# Reading a minibinder's interface with a bacterial aspartic protease

The target is a bacterial clan AA aspartic protease of the AF_0612 family, possibly a single domain of it: MGFVYAMTEVTNVAGDGGCYRASFLVDTGAIDTVIPANELDTIGVARKNKRSYELADGSHVSYDAGYALVRIGGEEVAANVIFGENDTEPLLGVTALESAGFVVDPVNRVLKKVVMPLK

The starting design is a 72-residue minibinder: NLEFMRLFGQLMELYQIVRKRPDDKEANAMYDDIWDIMSDYELKGYDENTPEGQAILAEIRAKLAALREALQ

Structure prediction before any mutation:
């Protein structure tokens, strides 16, 4: 009911593989941005490492991870992206959101740009 | 935001067609233009019940129709 979505564009860091565009679910409970692996492969994002997660039952899963450029409302940031299951709903994690200078307005269901002092 | 949501659904429907045509530079440029306008509308939180919101939504509707025509 109170879900927030953001139109998001993702490209590889070299900028030479096309882009992936979707409405991302803004998930402030998630650290990393999660994108369907097949979409990241299509735009040429390289797998650089792995991230391990603990499930509710105490077991672990591991996903490949890489770096991509994530663009939200004209703000572009380099972010860790998780190669999620194919056909997963893409998630916009808190690190990408905050790096781009956005906070969530859950009442109006929008992102708000925050101007932070440099010093 | 009911009208914006309807138009976004149309945009995503056309995305499924446009993404299968990476070499159609005209259609992709038209899609990019609409994407940028809608992304800005969403970010700035326009109210569809204002003249300003309605003007932008009308522009989006016209551009979606033009893209649909170009994809035929």

The site is mostly strand, including target Ala6 through Glu9, Tyr20 through Ser23, Phe102 and Leu111. Loops contribute Cys19 and Gly73, and a helix contributes Glu39. The binder faces this surface with its helices 1 and 2.

All structures and effects on binding here come from computation, and none from experiment. Each step makes one substitution in the binder and compares it with the parent sequence, the best design up to that point.

## Helix 2 along the target's strands

Does predicted binding survive Glu42→Pro intact? No, it weakens sharply. Binder Glu42, in helix 2, rests against target Ala6 and Met7 and hydrogen-bonds to the Met7 backbone. The proline variant has no reliable pose. Proline cannot make that bond and probably also distorts the helix.

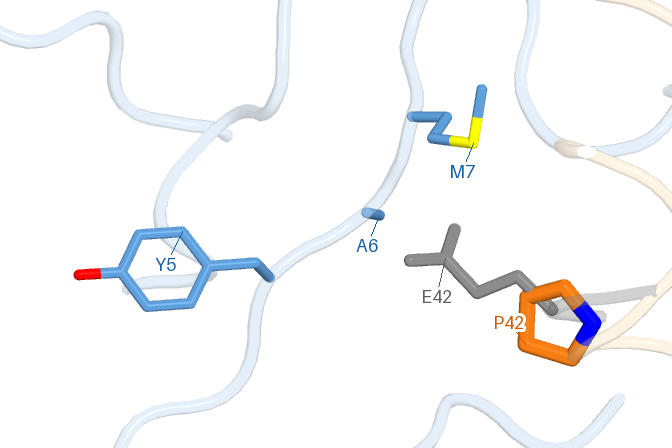
Glu42→Pro, laid onto the parent's pose near target Tyr5, Ala6 and Met7, with the old side chain gray, the new one orange and target residues blue. Each close-up shows one of several predicted models, with close polar atoms joined by dashes; the text counts only contacts that most of the models share.

Up, down, or flat: how does Ser39→Pro affect modelled binding? Down, a long way. Binder Ser39 lies against target Met7, whereas the variant cannot be placed with confidence. Proline lacks the backbone NH that a helix relies on, so damage to helix 2 is a likely cause.

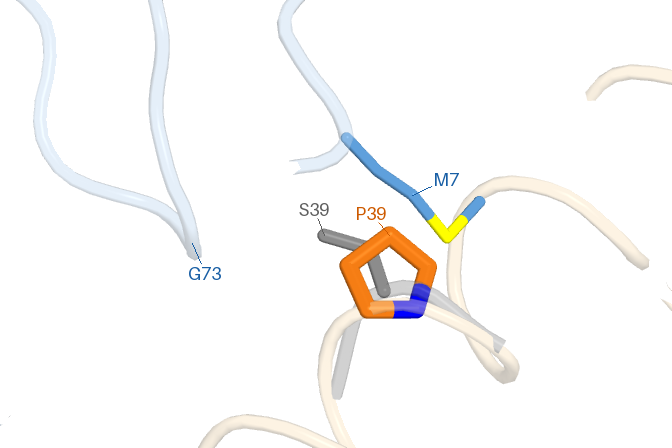
Ser39→Pro, laid onto the parent's pose near target Met7 and Gly73.

What does Leu43→Phe do to predicted affinity? It leaves it about the same. Binder Leu43, in helix 2, touches target Gly73 and Phe102. Phenylalanine keeps both and also reaches target Lys113. The patch seems to accept a larger hydrophobic group without rewarding it, and leucine stays.

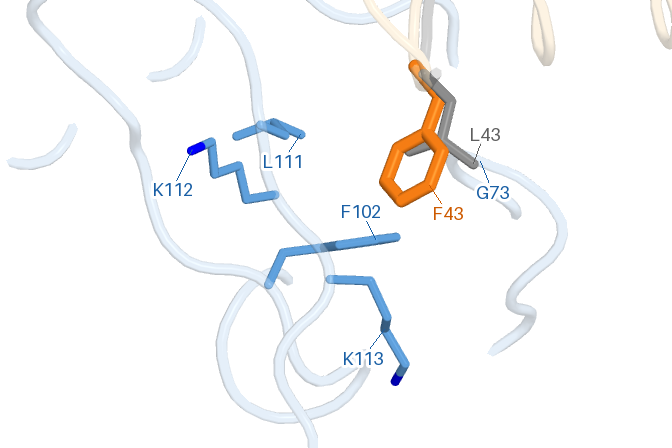
Leu43→Phe beside target Gly73, Phe102, Leu111, Lys112 and Lys113.

Evaluate Glu42→Arg: is it predicted to be a better, worse or equivalent binder? Far worse. The glutamate's fit against target Ala6 and Met7 gives way to an uncertain pose. Arginine reverses the charge, and its side chain donates hydrogen bonds, so it probably cannot replace an acceptor facing the target's backbone.

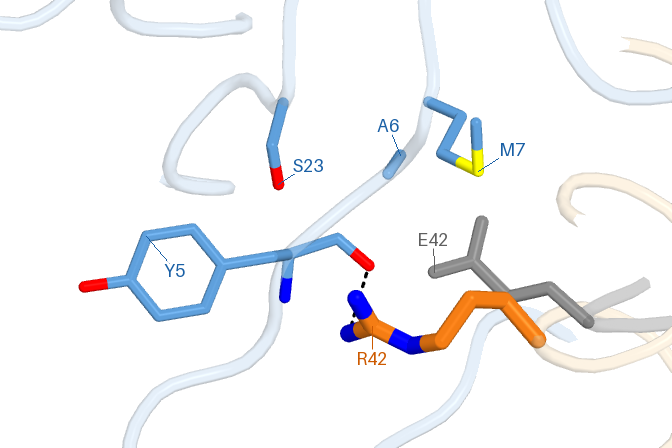
Glu42→Arg beside target Tyr5, Ala6, Met7 and Ser23.

Say whether Glu42→Asp raises computed binding. It doesn't; it lowers it greatly, and no dependable pose emerges. Aspartate keeps the charge but is one methylene shorter. Charge alone therefore seems insufficient: the carboxylate may need glutamate's length to reach the backbone of target Met7.

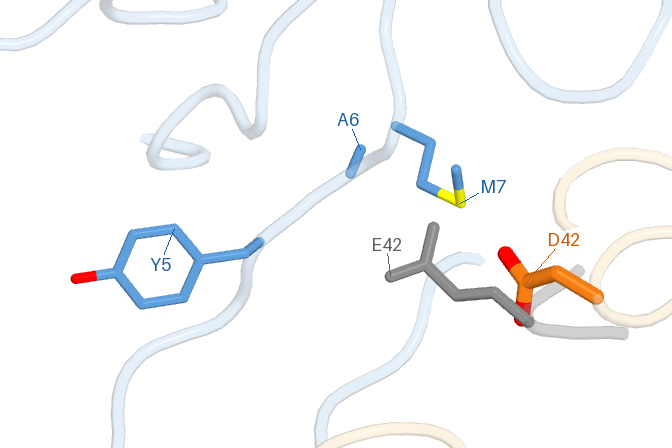
Glu42→Asp beside target Tyr5, Ala6 and Met7.

Is Glu42→Ala better, worse, or the same as the parent sequence in predicted binding? Much worse, with the binder's placement unresolved. Alanine suits a helix but lacks the glutamate's reach and polar tip. This suggests that the side chain's contacts with target Ala6 and Met7 matter in their own right.

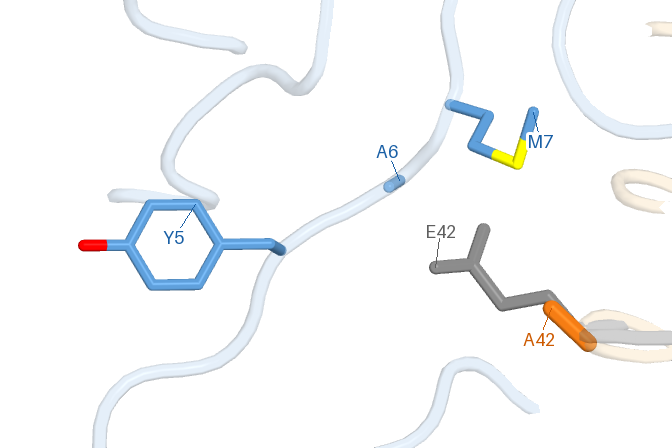
Glu42→Ala, laid onto the parent's pose near target Tyr5, Ala6 and Met7.

## Both helices, from target Met7 to Glu39

Does modelled binding survive Tyr15→His intact? Yes, essentially unchanged. Binder Tyr15, in helix 1, only grazes target Cys19, Tyr20 and Arg21, and histidine grazes just Cys19 and Arg21. Trading one loosely engaged polar ring for another seems to matter little, so tyrosine remains in the parent sequence.

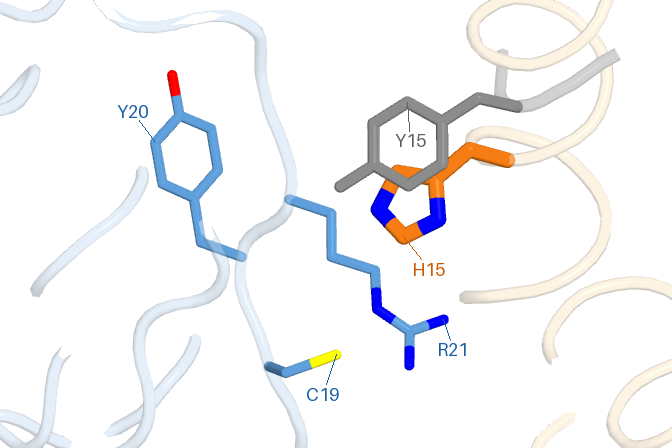
Tyr15→His beside target Cys19, Tyr20 and Arg21.

Up, down, or flat: where does Glu42→Ser take predicted binding? Down, though less steeply than the earlier substitutions here. The pose is again doubtful. Serine can hydrogen-bond but is probably too short to take over glutamate's bond to target Met7. The contacts do not explain the milder loss.

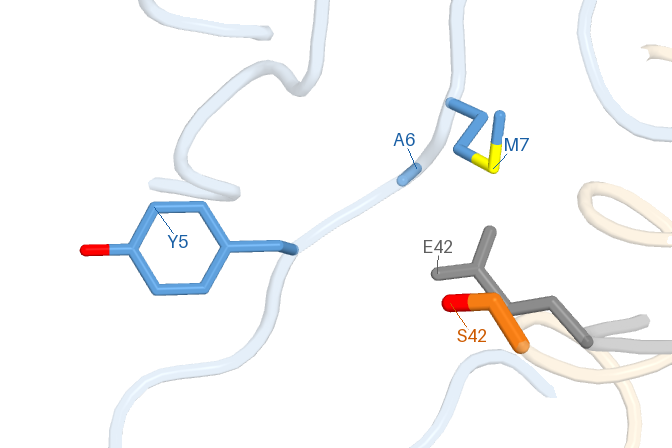
Glu42→Ser beside target Tyr5, Ala6 and Met7.

What does Glu42→Leu do to expected affinity? It reduces it severely, leaving no trustworthy pose. Leucine offers nonpolar bulk for target Ala6 and Met7 but cannot hydrogen-bond to the backbone. Taken together, the variants suggest that this position needs both glutamate's length and its acceptor group.

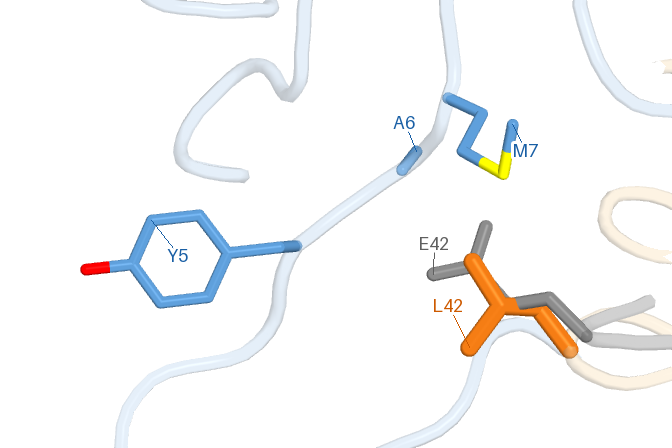
Glu42→Leu beside target Tyr5, Ala6 and Met7.

Evaluate Arg19→His: better, worse or equivalent in computed binding? Far worse. Binder Arg19, in helix 1, forms a salt bridge with target Glu39, while the variant finds no convincing position on the target. Histidine is shorter and usually neutral, so it probably cannot sustain that pairing.

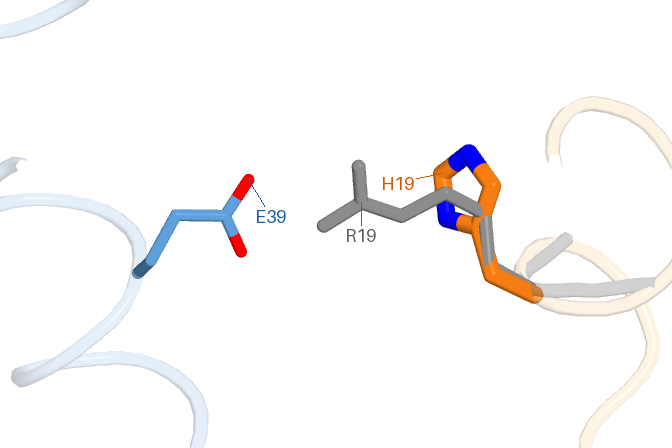
Arg19→His, laid onto the parent's pose near target Glu39.

Say whether Met38→Gln raises predicted binding. It doesn't; binding falls steeply. Binder Met38, in helix 2, nestles against target Met7, and with glutamine the pose becomes unreliable. The two side chains are similar in length, which points to the polar amide as a poor partner for this hydrophobic spot.

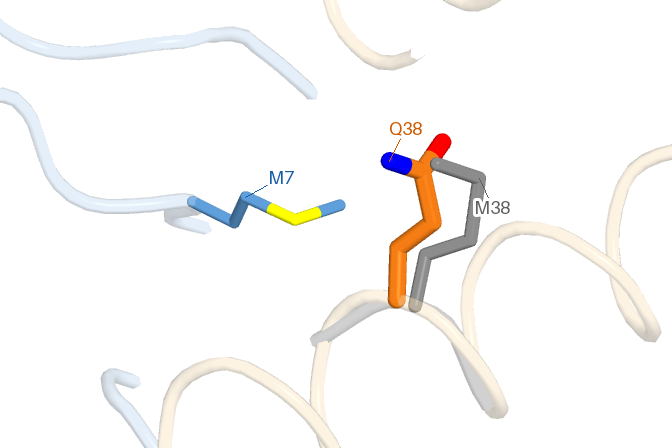
Met38→Gln beside target Met7.

## Target Arg21 and the contacts on either side

Is Asp32→Ser better, worse, or the same as the parent sequence for modelled binding? Better. Binder Asp32, in helix 2, forms a salt bridge with target Arg21, and serine makes a hydrogen bond to it instead. Binder Asp36 also comes close to the like-charged target Glu9. The contacts alone do not explain the gain, though a small neutral group may fit better here. Ser32 is carried forward.

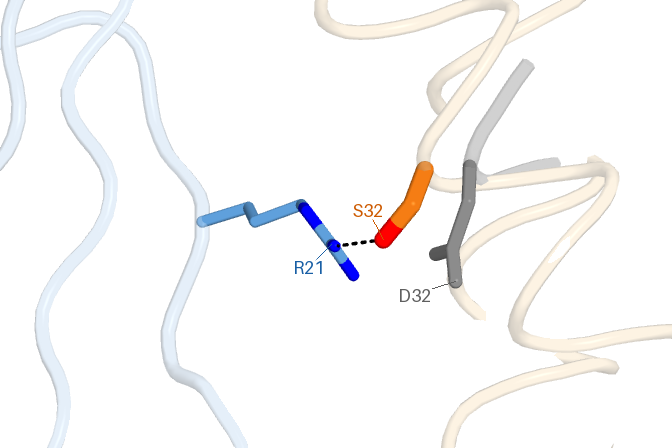
Asp32→Ser beside target Arg21.

Does predicted binding survive Leu43→His intact? No, it weakens. In the current parent sequence, binder Leu43 meets target Gly73, Phe102 and Leu111; the histidine variant's pose is uncertain. Since phenylalanine was tolerated earlier, histidine's polarity is a likelier problem than its ring.

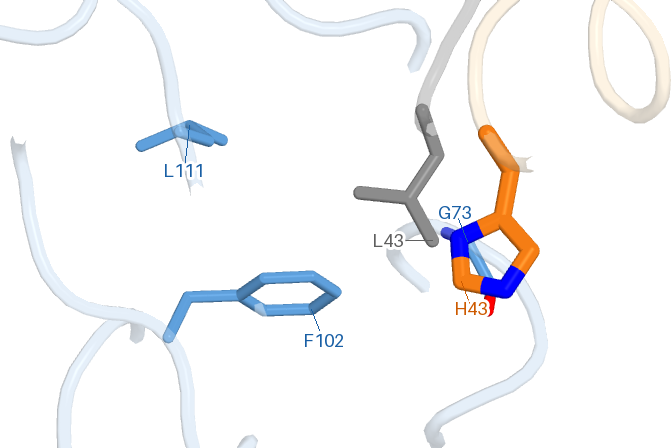
Leu43→His beside target Gly73, Phe102 and Leu111.

Up, down, or flat: how does Ser39→Pro affect computed binding now that Ser32 is present? Sharply down, as before. The serine's contact with target Met7 again gives way to an unresolved pose, consistent with proline disrupting helix 2 in either background.

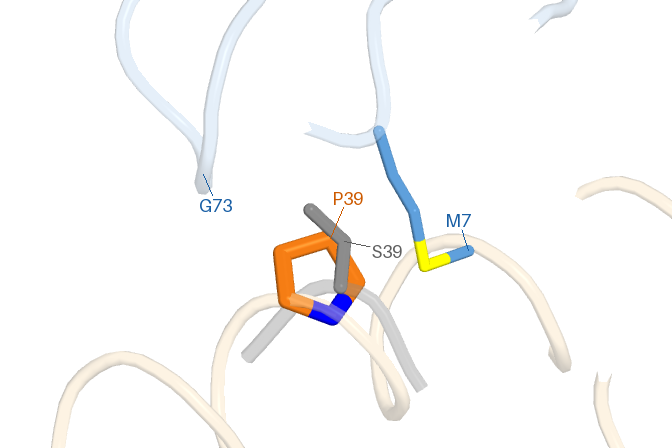
Ser39→Pro, laid onto the Ser32 parent's pose near target Met7 and Gly73.

What does Tyr15→Phe do to predicted affinity? It raises it greatly. In this parent sequence, binder Tyr15 lies against target Arg21 and hydrogen-bonds to the backbone of Cys19 and Arg21. Phenylalanine gives up those bonds and sits against target Tyr20 and Arg21. A wholly nonpolar ring may settle better here, which would also fit the lack of gain from histidine. Phe15 joins the parent sequence.

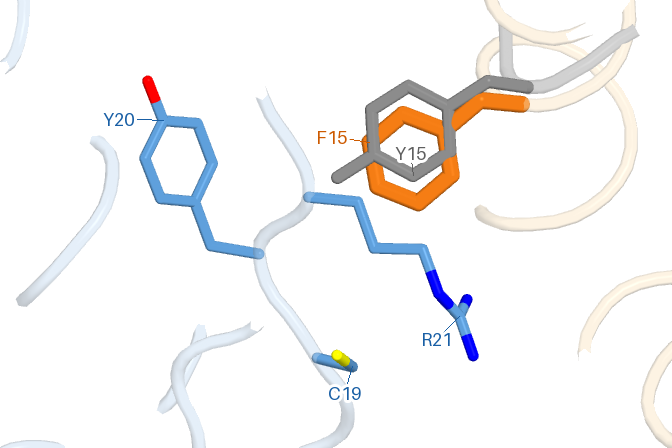
Tyr15→Phe beside target Cys19, Tyr20 and Arg21.

Evaluate Arg19→Gly: a better, worse or equivalent binder by prediction? Far worse, with no credible pose. Glycine removes the side chain that pairs with target Glu39 and may loosen helix 1. Like histidine, it points to a need for a long, positively charged residue.

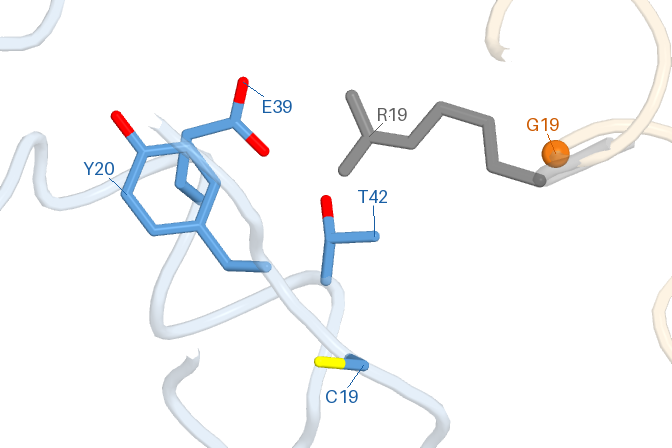
Arg19→Gly, laid onto the parent's pose near target Cys19, Tyr20, Glu39 and Thr42.

Say whether Ser32→Glu raises modelled binding. It doesn't; it lowers it drastically. The serine's hydrogen bond to target Arg21 becomes a salt bridge. Binder Phe15 shifts from target Tyr20 to Cys19, binder Arg19 gains a bond to the Cys19 backbone, and binder Trp35 loses its packing and hydrogen bond with target Glu9. Both acids fare worse than serine, so their size or charge may suit this spot poorly despite the salt bridge.

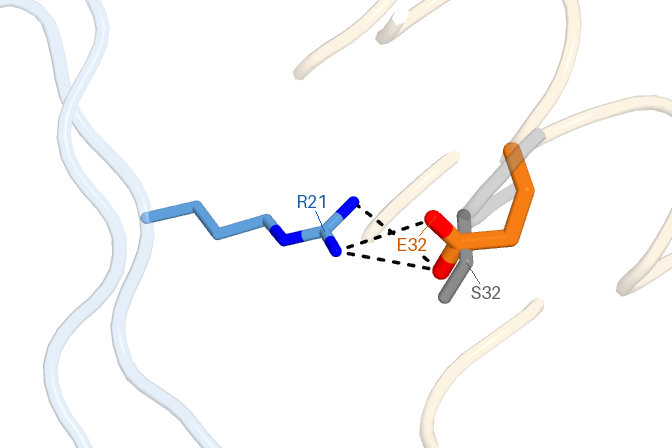
Ser32→Glu beside target Arg21.

Is Tyr31→His better, worse, or the same as the parent sequence in expected binding? Better. Binder Tyr31, in helix 2, leans on target Arg21, whereas histidine hydrogen-bonds to it. Binder Phe15 gains contact with target Cys19, and binder Arg19 bonds to that residue's backbone. Binder Trp35 and Asp36 lose their contacts with target Glu9, easing a like-charge encounter for Asp36. Several of these shifts also accompanied Ser32→Glu, so the new bond to Arg21 or the reduced repulsion is the likelier benefit. His31 is kept.

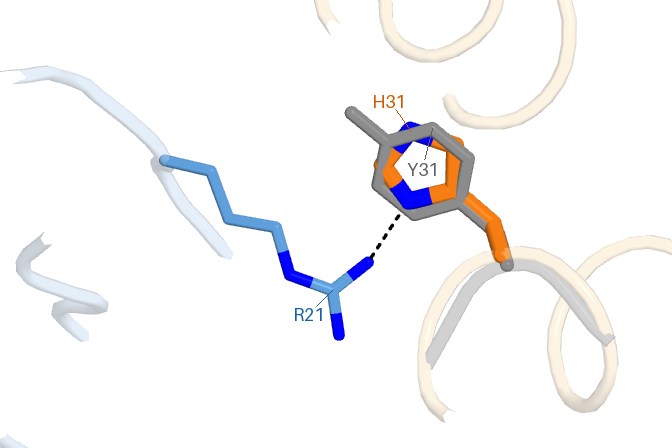
Tyr31→His beside target Arg21.

Does predicted binding survive Ser39→Phe intact? No, it weakens. Binder Ser39 now touches target Met7 and hydrogen-bonds to the backbone of target Gly73. Phenylalanine forfeits that bond while spreading over target Met7, Ile72, Gly73, Phe102 and Leu111. Meanwhile binder Ser32 loses its bond to target Arg21, and binder Glu42 loses its contact with target Ala6 and its bond to the Met7 backbone. The bulky ring probably displaces helix 2, costing more than the extra packing returns.

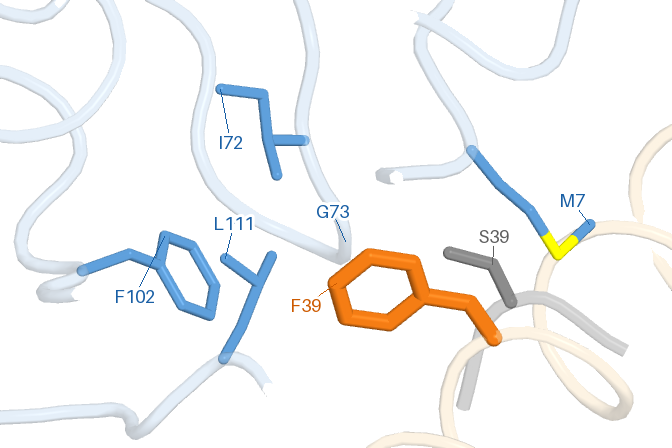
Ser39→Phe beside target Met7, Ile72, Gly73, Phe102 and Leu111.

## The whole interface

The best design carries Tyr15→Phe + Tyr31→His + Asp32→Ser. It is predicted to bind far better than the start, with a confidently modelled interface.

Its sequence is: NLEFMRLFGQLMELFQIVRKRPDDKEANAMHSDIWDIMSDYELKGYDENTPEGQAILAEIRAKLAALREALQ

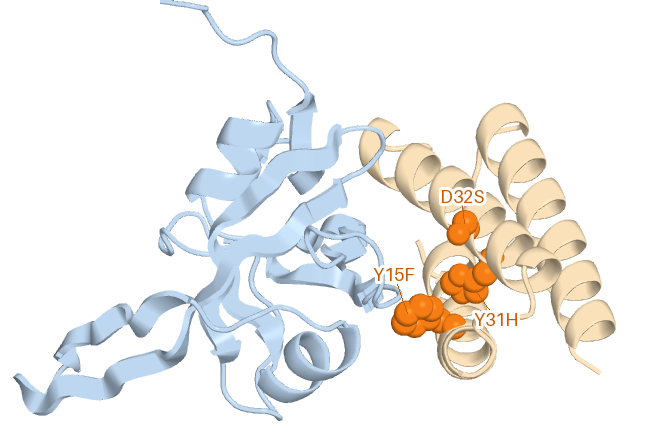
The final complex, with the target pale blue, the binder pale orange and the side chains that differ from the start as orange spheres.

The predictions favor a binder that surrounds target Met7. Binder Met38 supplies hydrophobic packing, Ser39 stays small and bonds to the target's Gly73 backbone, and Glu42 reaches the Met7 backbone. Binder Phe8 and Trp35 also cover Met7, and Asp36 pairs with target Arg71, although none of these three was varied. Binder position 43 does best with a hydrophobic residue, leucine or phenylalanine, against target Phe102 and Leu111.

Around target Arg21, the models prefer a nonpolar ring at binder position 15 and neutral hydrogen-bonding partners, histidine and serine, at 31 and 32. Target Glu39 calls for the length and positive charge of binder Arg19.

The predictions argue against replacing binder Glu42, even with aspartate, and against shortening Arg19. They also disfavor proline within helix 2, polar residues at binder positions 38 and 43, acids at 32, and a bulky ring at 39.